# Fitting a nanobody to the strands of a virion protein

A protein surface made mostly of β-strands poses an awkward chemical problem. Backbone groups, acidic side chains and small nonpolar patches lie close together, and a binder has to cover the nonpolar parts without stranding a polar group away from water. The site studied here, on a virion structural protein from Waedenswilvirus, offered just such a mixture.

The target sequence, possibly a single domain of the protein: MTQITFKRGSTFAYRIEIPSSFKDGYFASWEVYAQLRQARNDQGDGLIANLTAEWDSLTKTRAVLIGHPVTKHWPLGEAELDIVFVSSDGFKVSSETITVKIERGITR

The starting binder, a 113-residue nanobody: EVQLVESGGGVVQPGGSLRLSCVASRIIVSFSKMAWYRQTPGNQRDWLATIYAFRGEAYADSVKGRFTVSRDNAKNTVYLQMNSLRPEDTALYYCRDKTGQYWGQGTLVTVSS

Predicted starting complex, target first:
């Protein structure tokens, strides 16, 4: 998944699958973190939200569940997120970037 | 400004129980990874328990069966129920929002022997 179109005001909730080339439990004991930031940021950090990021199963580690409950004030336009994986030894890797187009909802 | 305020610490005899509370503002605890840590003088903060947003809980081996983490979504509060307390449980106890990486100020628990 490399692009999401999201209507603000909804609950932000997505399941990000770990590629099948990784066996079940490959990331056991790894922590996951995710942030959503404005895609175009000339000066600051552009942080929109610290996203909840959790494994679907602490033992199988097949997917990362990401979310945020309150989105009605999120800026419209292009944003980006990735997932940072941190091992128990402190080794860090990042997923590929996912683009998020934040739009207004029609139903209010 | 996220704010985490712990309370419920105090002095208790060995074998006793305490319930710690962590009231959160400007985050929603049901959508956050919330955790409890403790610290003794001269040592790093030790992880005790995590309550996950989408899943259950996890515990350090040293507290399994004695401590229970829970939350009350209506009060935006996370709890740590501590049973069968021992003198080695004496510490400053911290609530943490692991999602946003915020800490509370801590509440002191003393188990007098």
């Amino acid at each position: 998944m490399t692009q999401i179109t999201f209507k603000r005001g909804s609950t932000f909730a997505y399941r990000i699958e770990i590629p099948s080339s990784f066996k079940d439990g490959y990331f056991a004991s790894w922590e996951v973190y995710a942030q959503l930031r404005q895609a175009r940021n000339d000066q600051g950090d552009g942080l929109i939200a610290n996203l909840t990021a959790e494994w679907d199963s602490l033992t199988k580690t097949r997917a990362v569940l990401i979310g945020h409950p309150v989105t009605k004030h999120w800026p419209l336009g292009e944003a980006e997120l990735d997932i940072v994986f941190v091992s128990s030894d402190g080794f860090k890797v990042s997923s590929e970037t996912i683009t998020v187009k934040i739009e207004r909802g029609i139903t209010r | 400004e996220v704010q985490l305020v712990e309370s419920g610490g105090g002095v208790v005899q060995p074998g006793g129980s305490l319930r710690l509370s962590c009231v959160a503002s400007r985050i929603i605890v049901s959508f956050s990874k919330m955790a409890w840590y403790r610290q003794t003088p001269g040592n790093q903060r030790d992880w005790l328990a995590t309550i996950y947003a989408f899943r259950g809980e996890a515990y350090a081996d040293s507290v399994k069966g004695r401590f229970t983490v829970s939350r009350d979504n209506a009060k935006n509060t996370v709890y740590l129920q501590m049973n069968s307390l021992r003198p080695e449980d004496t510490a400053l106890y911290y609530c943490r929002d692991k999602t946003g990486q915020y800490w509370g100020q801590g509440t002191l628990v003393t188990v007098s022997s």

Every structure and outcome below was predicted by computer, and none was checked by experiment. Residues are numbered sequentially along each chain, with no antibody numbering scheme.

All three of the nanobody's binding loops reached the target. In CDR1, Ile28 and Phe31 lay against a patch around target Pro69, while Lys33 paired with target Glu31 and hydrogen-bonded to nearby backbone. CDR2 gathered around target Glu54. In CDR3, Lys98 also paired with target Glu31, and Thr99 rested on target Asn50. Each round was built on the best design so far, called the baseline.

## Round 1: K98N

For the K98N variant, predicted affinity fell relative to the baseline. Lys98 in CDR3 had formed a salt bridge with target Glu31, and with asparagine there the binder could not be placed reliably. Asparagine is shorter and neutral, so it probably lacked both the reach and the charge for that pairing.

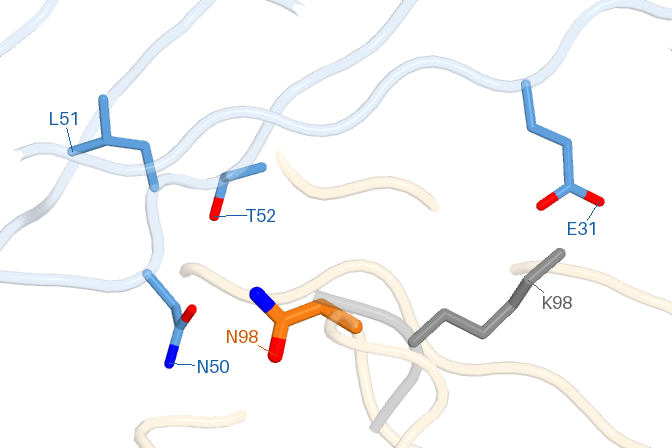
K98N near target Glu31, Asn50 and Thr52, with the old side chain in gray, the new one in orange and target residues in blue. Only one of the repeated predictions is pictured each time, with dashes for its possible hydrogen bonds; the discussion ignores those that don't recur across predictions.

## Round 2: F31W/F54W/K98R

Modelling placed F31W/F54W/K98R above the baseline. In CDR1, Trp31 kept the phenylalanine's contacts with target Thr11, His68 and Pro69 and added Gly67. In CDR2, Trp54 still lay against target Thr52, Glu54 and Leu65 and now reached Ile66. Both retained their backbone hydrogen bonds, and Arg98 preserved the salt bridge to target Glu31, although binder Tyr52 lost touch with target Leu58.

The larger rings plausibly covered more surface while arginine conserved the charge, but no single replacement could be credited. All three entered the baseline.

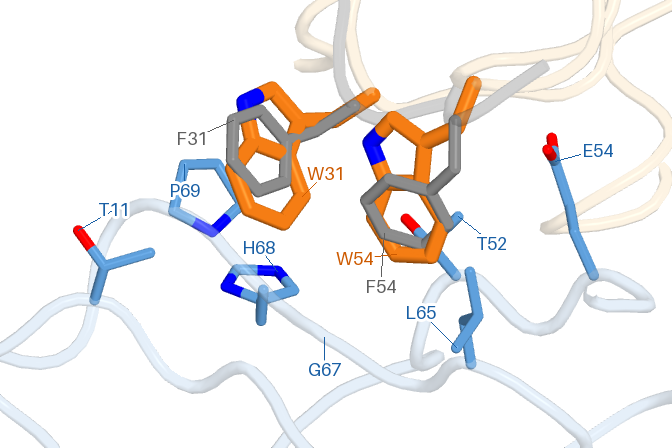
F31W and F54W with target Thr11, Thr52, Glu54, Leu65, Gly67, His68 and Pro69.

## Round 3: A53E/R98K/G100L

There was reason to expect much weaker binding from A53E/R98K/G100L. No dependable binding arrangement emerged. Binder Ala53 had hydrogen-bonded through its backbone to target Glu54, so a glutamate there may have brought like charges together. Leucine added bulk where Gly100 had only grazed target Asn50. Lysine at position 98 had paired with target Glu31 in the starting design, making it a less obvious suspect.

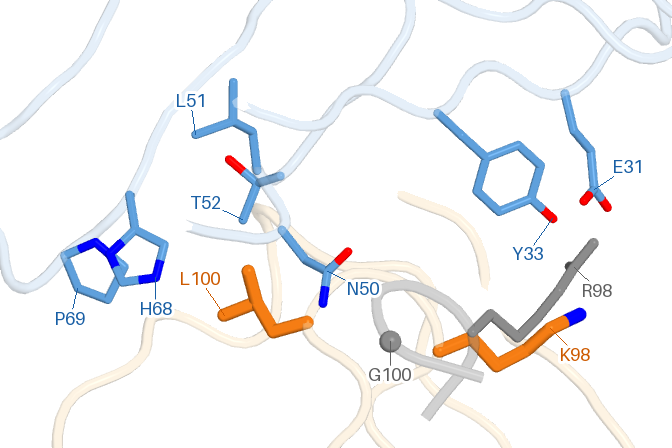
G100L and R98K with target Glu31, Tyr33, Asn50 and Thr52.

## Round 4: A53S

The A53S variant's computed affinity was far lower than the baseline's. Serine adds only a hydroxyl and could in principle make the same backbone bond to target Glu54, yet the binder's position became uncertain. Perhaps this tight spot in CDR2 offered the hydroxyl no room or partner. The contacts alone did not explain so large an effect.

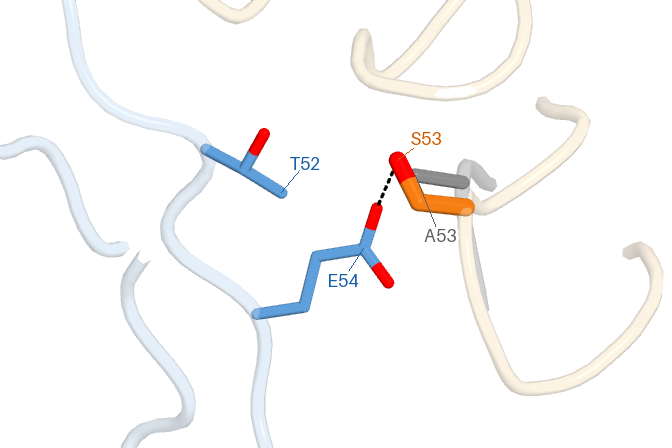
A53S beside target Thr52 and Glu54.

## Round 5: R55W/T99A/Q101R

With R55W/T99A/Q101R, predicted affinity dropped sharply, and no trustworthy complex was found. Binder Arg55 had hydrogen-bonded to the backbone of target Trp55 and Asp56, an arrangement a bulky indole might struggle to reproduce. Alanine trimmed the side chain resting on target Asn50, and Arg101 introduced a charge where glutamine had brushed target Tyr33. Any of these could have contributed.

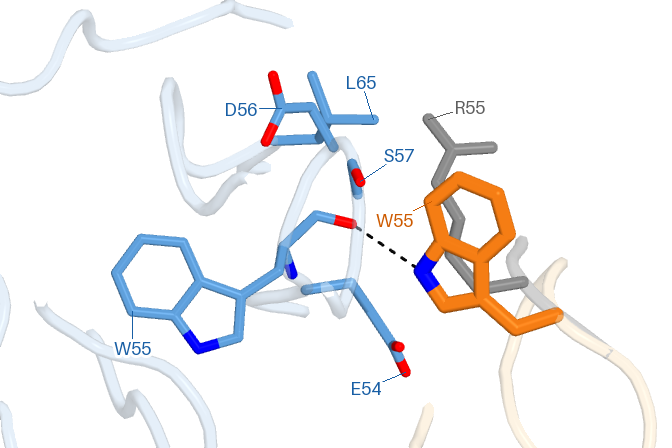
R55W near target Glu54, Trp55, Asp56 and Ser57.

## Round 6: I28V/R55Y/T99S

The calculation put I28V/R55Y/T99S below the baseline. Valine and serine each removed a methyl group, from the binder residues touching target Pro69 and Asn50 respectively. Tyrosine put a ring where Arg55 had bonded to target backbone. Thinner packing or a poorly fitting ring might have been responsible, but the modelled complex was too uncertain to tell.

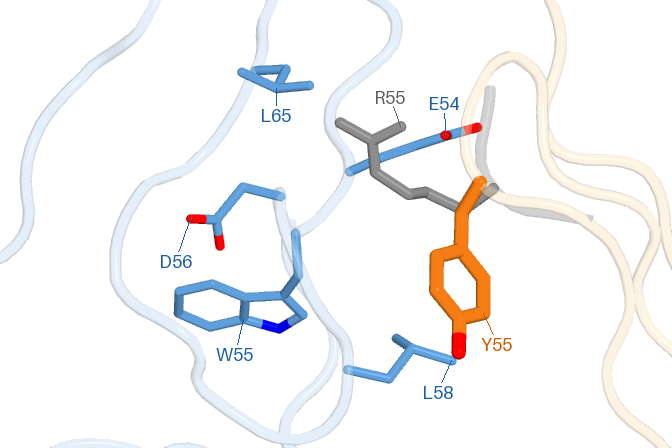
R55Y near target Glu54, Trp55, Asp56 and Leu58.

## Round 7: Y52I

Y52I was expected to make binding much weaker. Tyr52 in CDR2 had lain against target Glu54, and the isoleucine variant had no well-defined placement. A flat ring with a polar tip can cover a glutamate's carbon chain while remaining compatible with its charged end. A shorter, branched hydrocarbon probably did that job poorly.

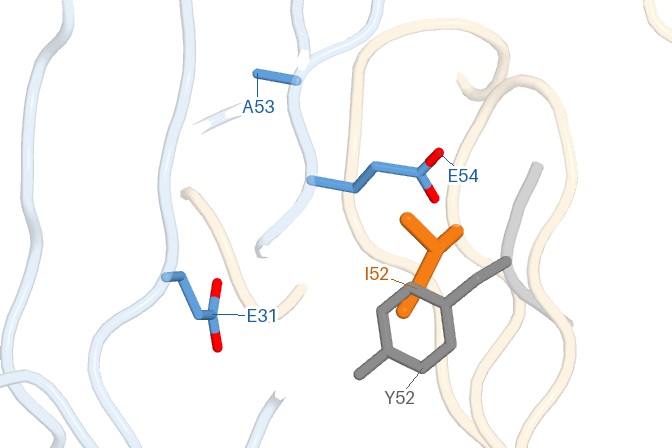
Y52I with target Glu31, Ala53 and Glu54.

## Round 8: I28F/K33N/R98Y

The I28F/K33N/R98Y variant appeared, in the prediction, to have far lower affinity. It removed both binder cations near target Glu31, including the Lys33 side chain that had bonded to the backbone of target Val32 and Ala53. It also enlarged the residue against target Pro69. The binder could no longer be positioned with any certainty. Lost charge pairing was a likely cause, though it was not isolated.

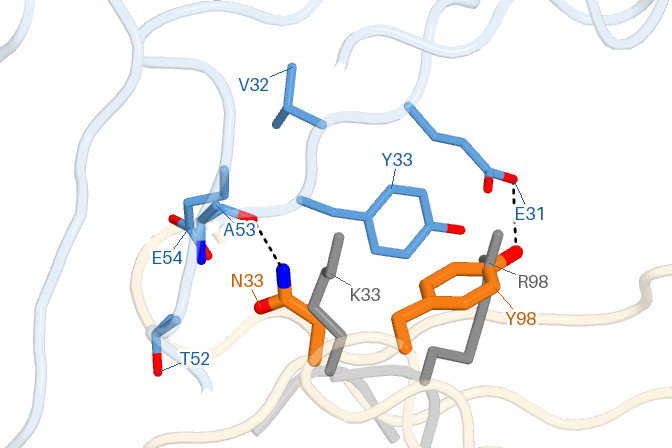
K33N and R98Y with target Glu31, Val32, Tyr33, Ala53 and Glu54.

## Round 9: T99F

For T99F, computed affinity fell steeply. Thr99 in CDR3 had made a compact contact with target Asn50, whereas the phenylalanine variant gave no credible docked structure. The ring was probably too large to sit there without disturbing the neighboring contacts.

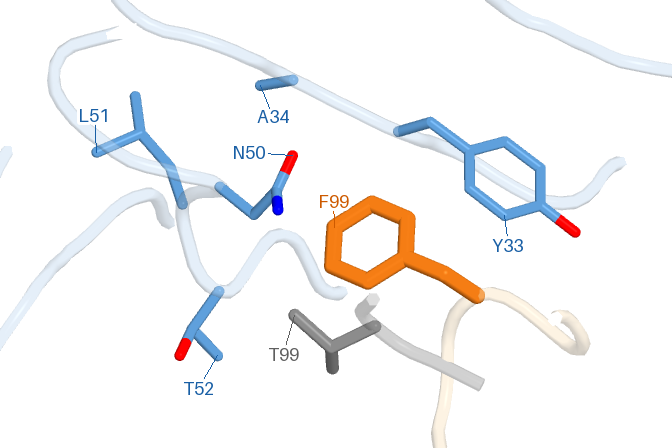
T99F near target Tyr33, Asn50, Leu51 and Thr52.

## Round 10: R55T

Modelling ranked R55T above the baseline. Binder Arg55 had bonded to the backbone of target Trp55 and Asp56. Threonine instead hydrogen-bonded to target Glu54 while staying against Asp56, and binder Tyr52 regained its contact with target Leu58.

Even beside acidic residues, then, this position did not seem to need a positive charge. A short hydrogen-bond donor may have let CDR2 settle more closely, and it has less flexibility to lose on binding. Thr55 was carried forward.

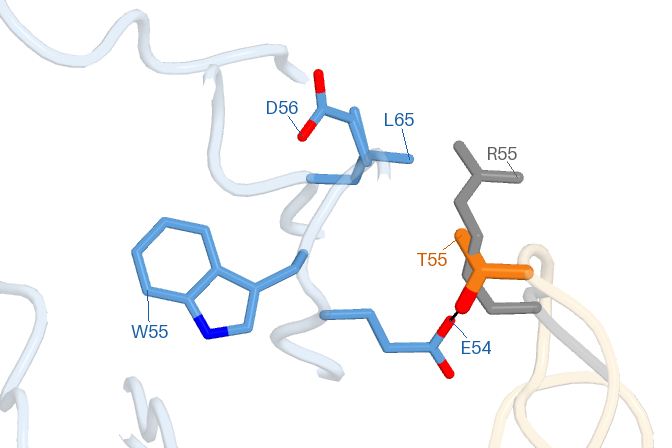
R55T with target Glu54, Trp55, Asp56 and Leu65.

## Round 11: A53E/T99Q/Y102L

There were grounds to expect much weaker binding from A53E/T99Q/Y102L. Glutamate again stood close to target Glu54. In CDR3, a longer polar side chain replaced Thr99 against target Asn50, and leucine replaced Tyr102, which had only skimmed that residue. With no reliable structure, repulsion and crowding both remained possible explanations.

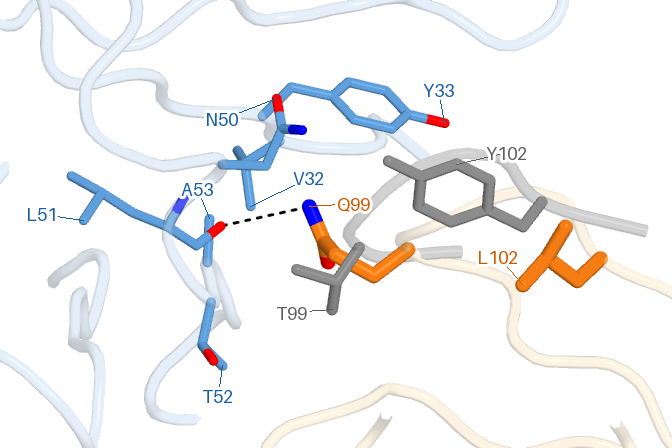
T99Q and Y102L near target Tyr33, Asn50, Leu51 and Thr52.

## Round 12: T99V

The T99V variant's predicted affinity was higher than the baseline's. Valine has nearly the shape of threonine, with a methyl in place of the hydroxyl. It kept the contact with target Asn50 and added one with Thr52. In CDR2, Thr55 gained a hydrogen bond to the backbone of target Trp55 and gave up its packing against Asp56.

Together with T99F, this suggested that binder position 99 suited a nonpolar side chain as long as it stayed compact. Val99 joined the baseline.

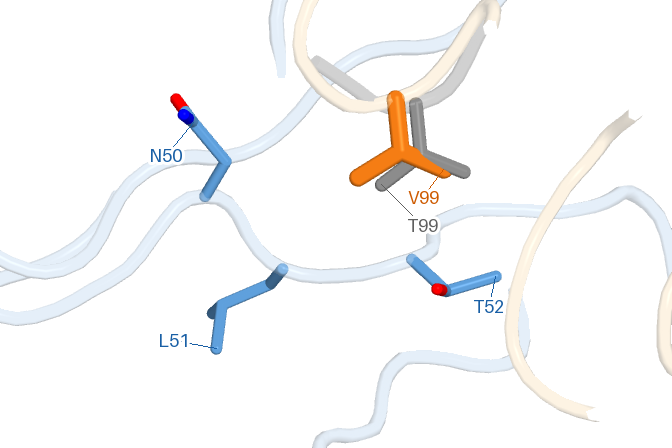
T99V beside target Asn50, Leu51 and Thr52.

## Round 13: A58P/R98P/V99Y

With A58P/R98P/V99Y, modelled affinity declined greatly, although new contacts appeared. Binder Tyr99 spread over target Tyr33, Gln35 and Asn50 and bonded to the backbone of Ala34 and Leu51. Binder Pro58 sat more firmly against target Leu58 than alanine had. Pro98, however, gave up the salt bridge and merely grazed target Tyr33.

The rest of the interface shifted too. Binder Tyr52 bonded to target Glu31, and Lys33 recovered a salt bridge to it that the baseline no longer showed. Yet Lys33 lost its hold on target Ala53 and Glu54, and binder Trp54 left target Ile66. The new contacts apparently could not make up for those lost.

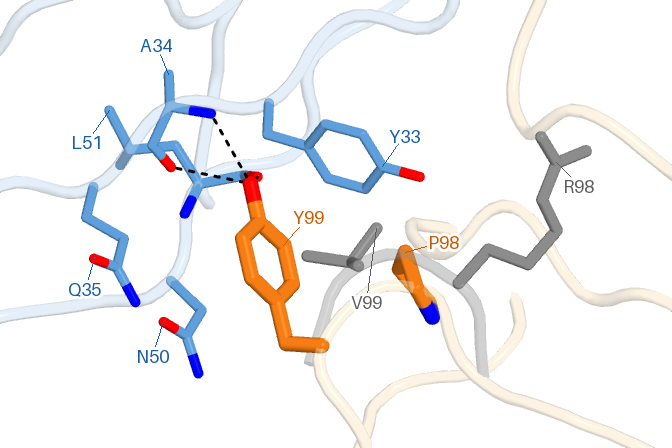
V99Y and R98P with target Tyr33, Ala34, Gln35, Asn50 and Leu51, the old binder laid onto the new pose.

## Round 14: I28M/A58P/R98F

The prediction placed I28M/A58P/R98F far below the baseline. Binder Met28 kept the contact with target Pro69, and Pro58 stayed at the fringe of target Leu58. Phe98 lost the salt bridge and made only glancing contact with target Tyr33. Binder Lys33 again paired with target Glu31, but its packing against target Glu54 disappeared, as did the backbone bond from binder Thr55 to that residue. Losing Arg98 was the likeliest cause, though not a proven one.

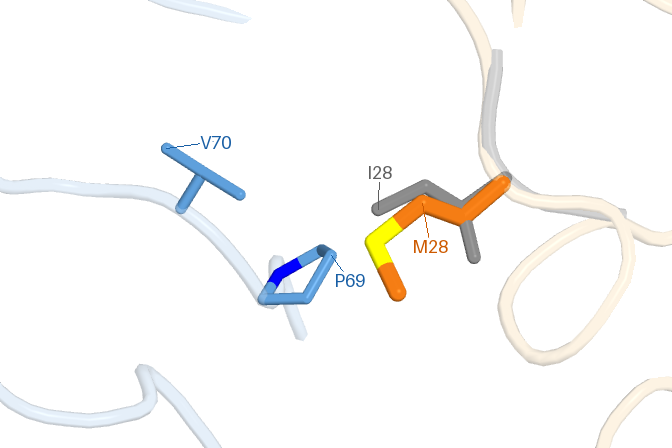
I28M beside target Pro69 and Val70.

## Round 15: Y52D/A58V/G100D

Y52D/A58V/G100D was expected to weaken binding greatly, and its position on the target was unresolved. Asp52 removed the binder ring that had covered target Glu54 and Leu58. Val58 and Asp100 enlarged residues at the margins, by target Leu58 and Asn50. Adding negative charges opposite an acidic surface was plausibly costly, as was losing the ring.

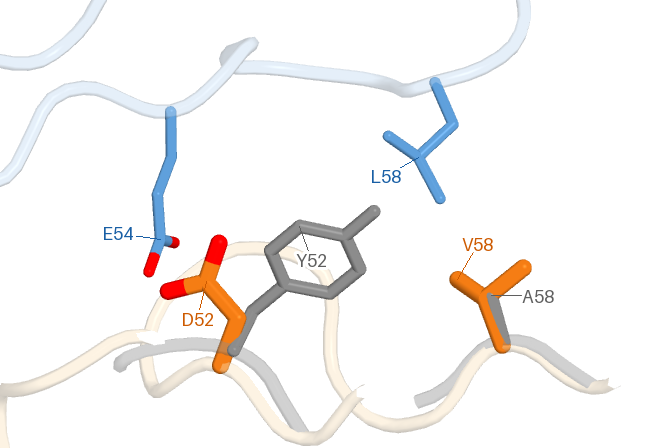
Y52D and A58V with target Glu54 and Leu58, the variant laid onto the earlier design's pose.

## Round 16: R98N

The R98N variant's computed affinity was far lower than the baseline's. Binder Arg98 had paired with target Glu31, while asparagine made no consistent contact with the target. As in round 1, a lone replacement pointed to the value of a long, positively charged side chain here.

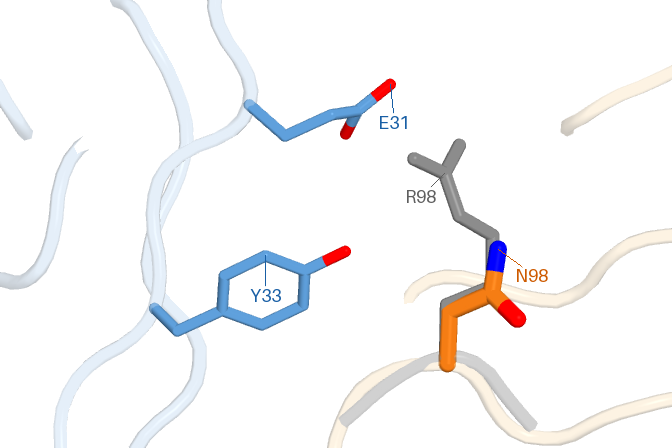
R98N near target Glu31 and Tyr33.

## What this target wants from a binder

The best design came from round 12. It carried F31W/F54W/R55T/K98R/T99V, had a confidently modelled interface, and was predicted to bind far better than the starting nanobody.

Its sequence: EVQLVESGGGVVQPGGSLRLSCVASRIIVSWSKMAWYRQTPGNQRDWLATIYAWTGEAYADSVKGRFTVSRDNAKNTVYLQMNSLRPEDTALYYCRDRVGQYWGQGTLVTVSS

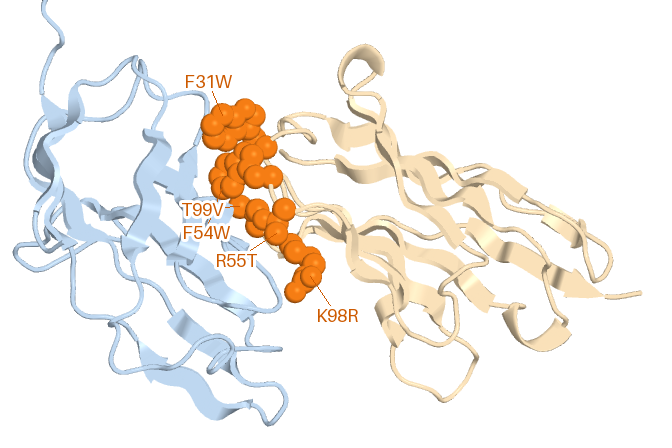
The final complex, with the target in pale blue, the binder in pale orange and side chains that differ from the start as orange spheres.

The predictions favor a long cation at binder position 98, facing target Glu31, and a compact nonpolar residue at 99, against target Asn50 and Thr52. Around target Glu54, they favor tyrosine at binder position 52, alanine at 53 and a short hydrogen-bond donor such as threonine at 55.

Large aromatics at binder positions 31 and 54 suited the target surface from Leu65 to Pro69, though the tryptophans were introduced only together, alongside Arg98. Binder Lys33 bonded to target backbone and Ile28 covered target Pro69, but neither was varied alone.

The predictions argue against neutralizing binder position 98, putting a ring at 99, removing the ring at 52 or enlarging 53 even slightly. Added acidic residues also look unpromising, although they appeared only alongside other replacements.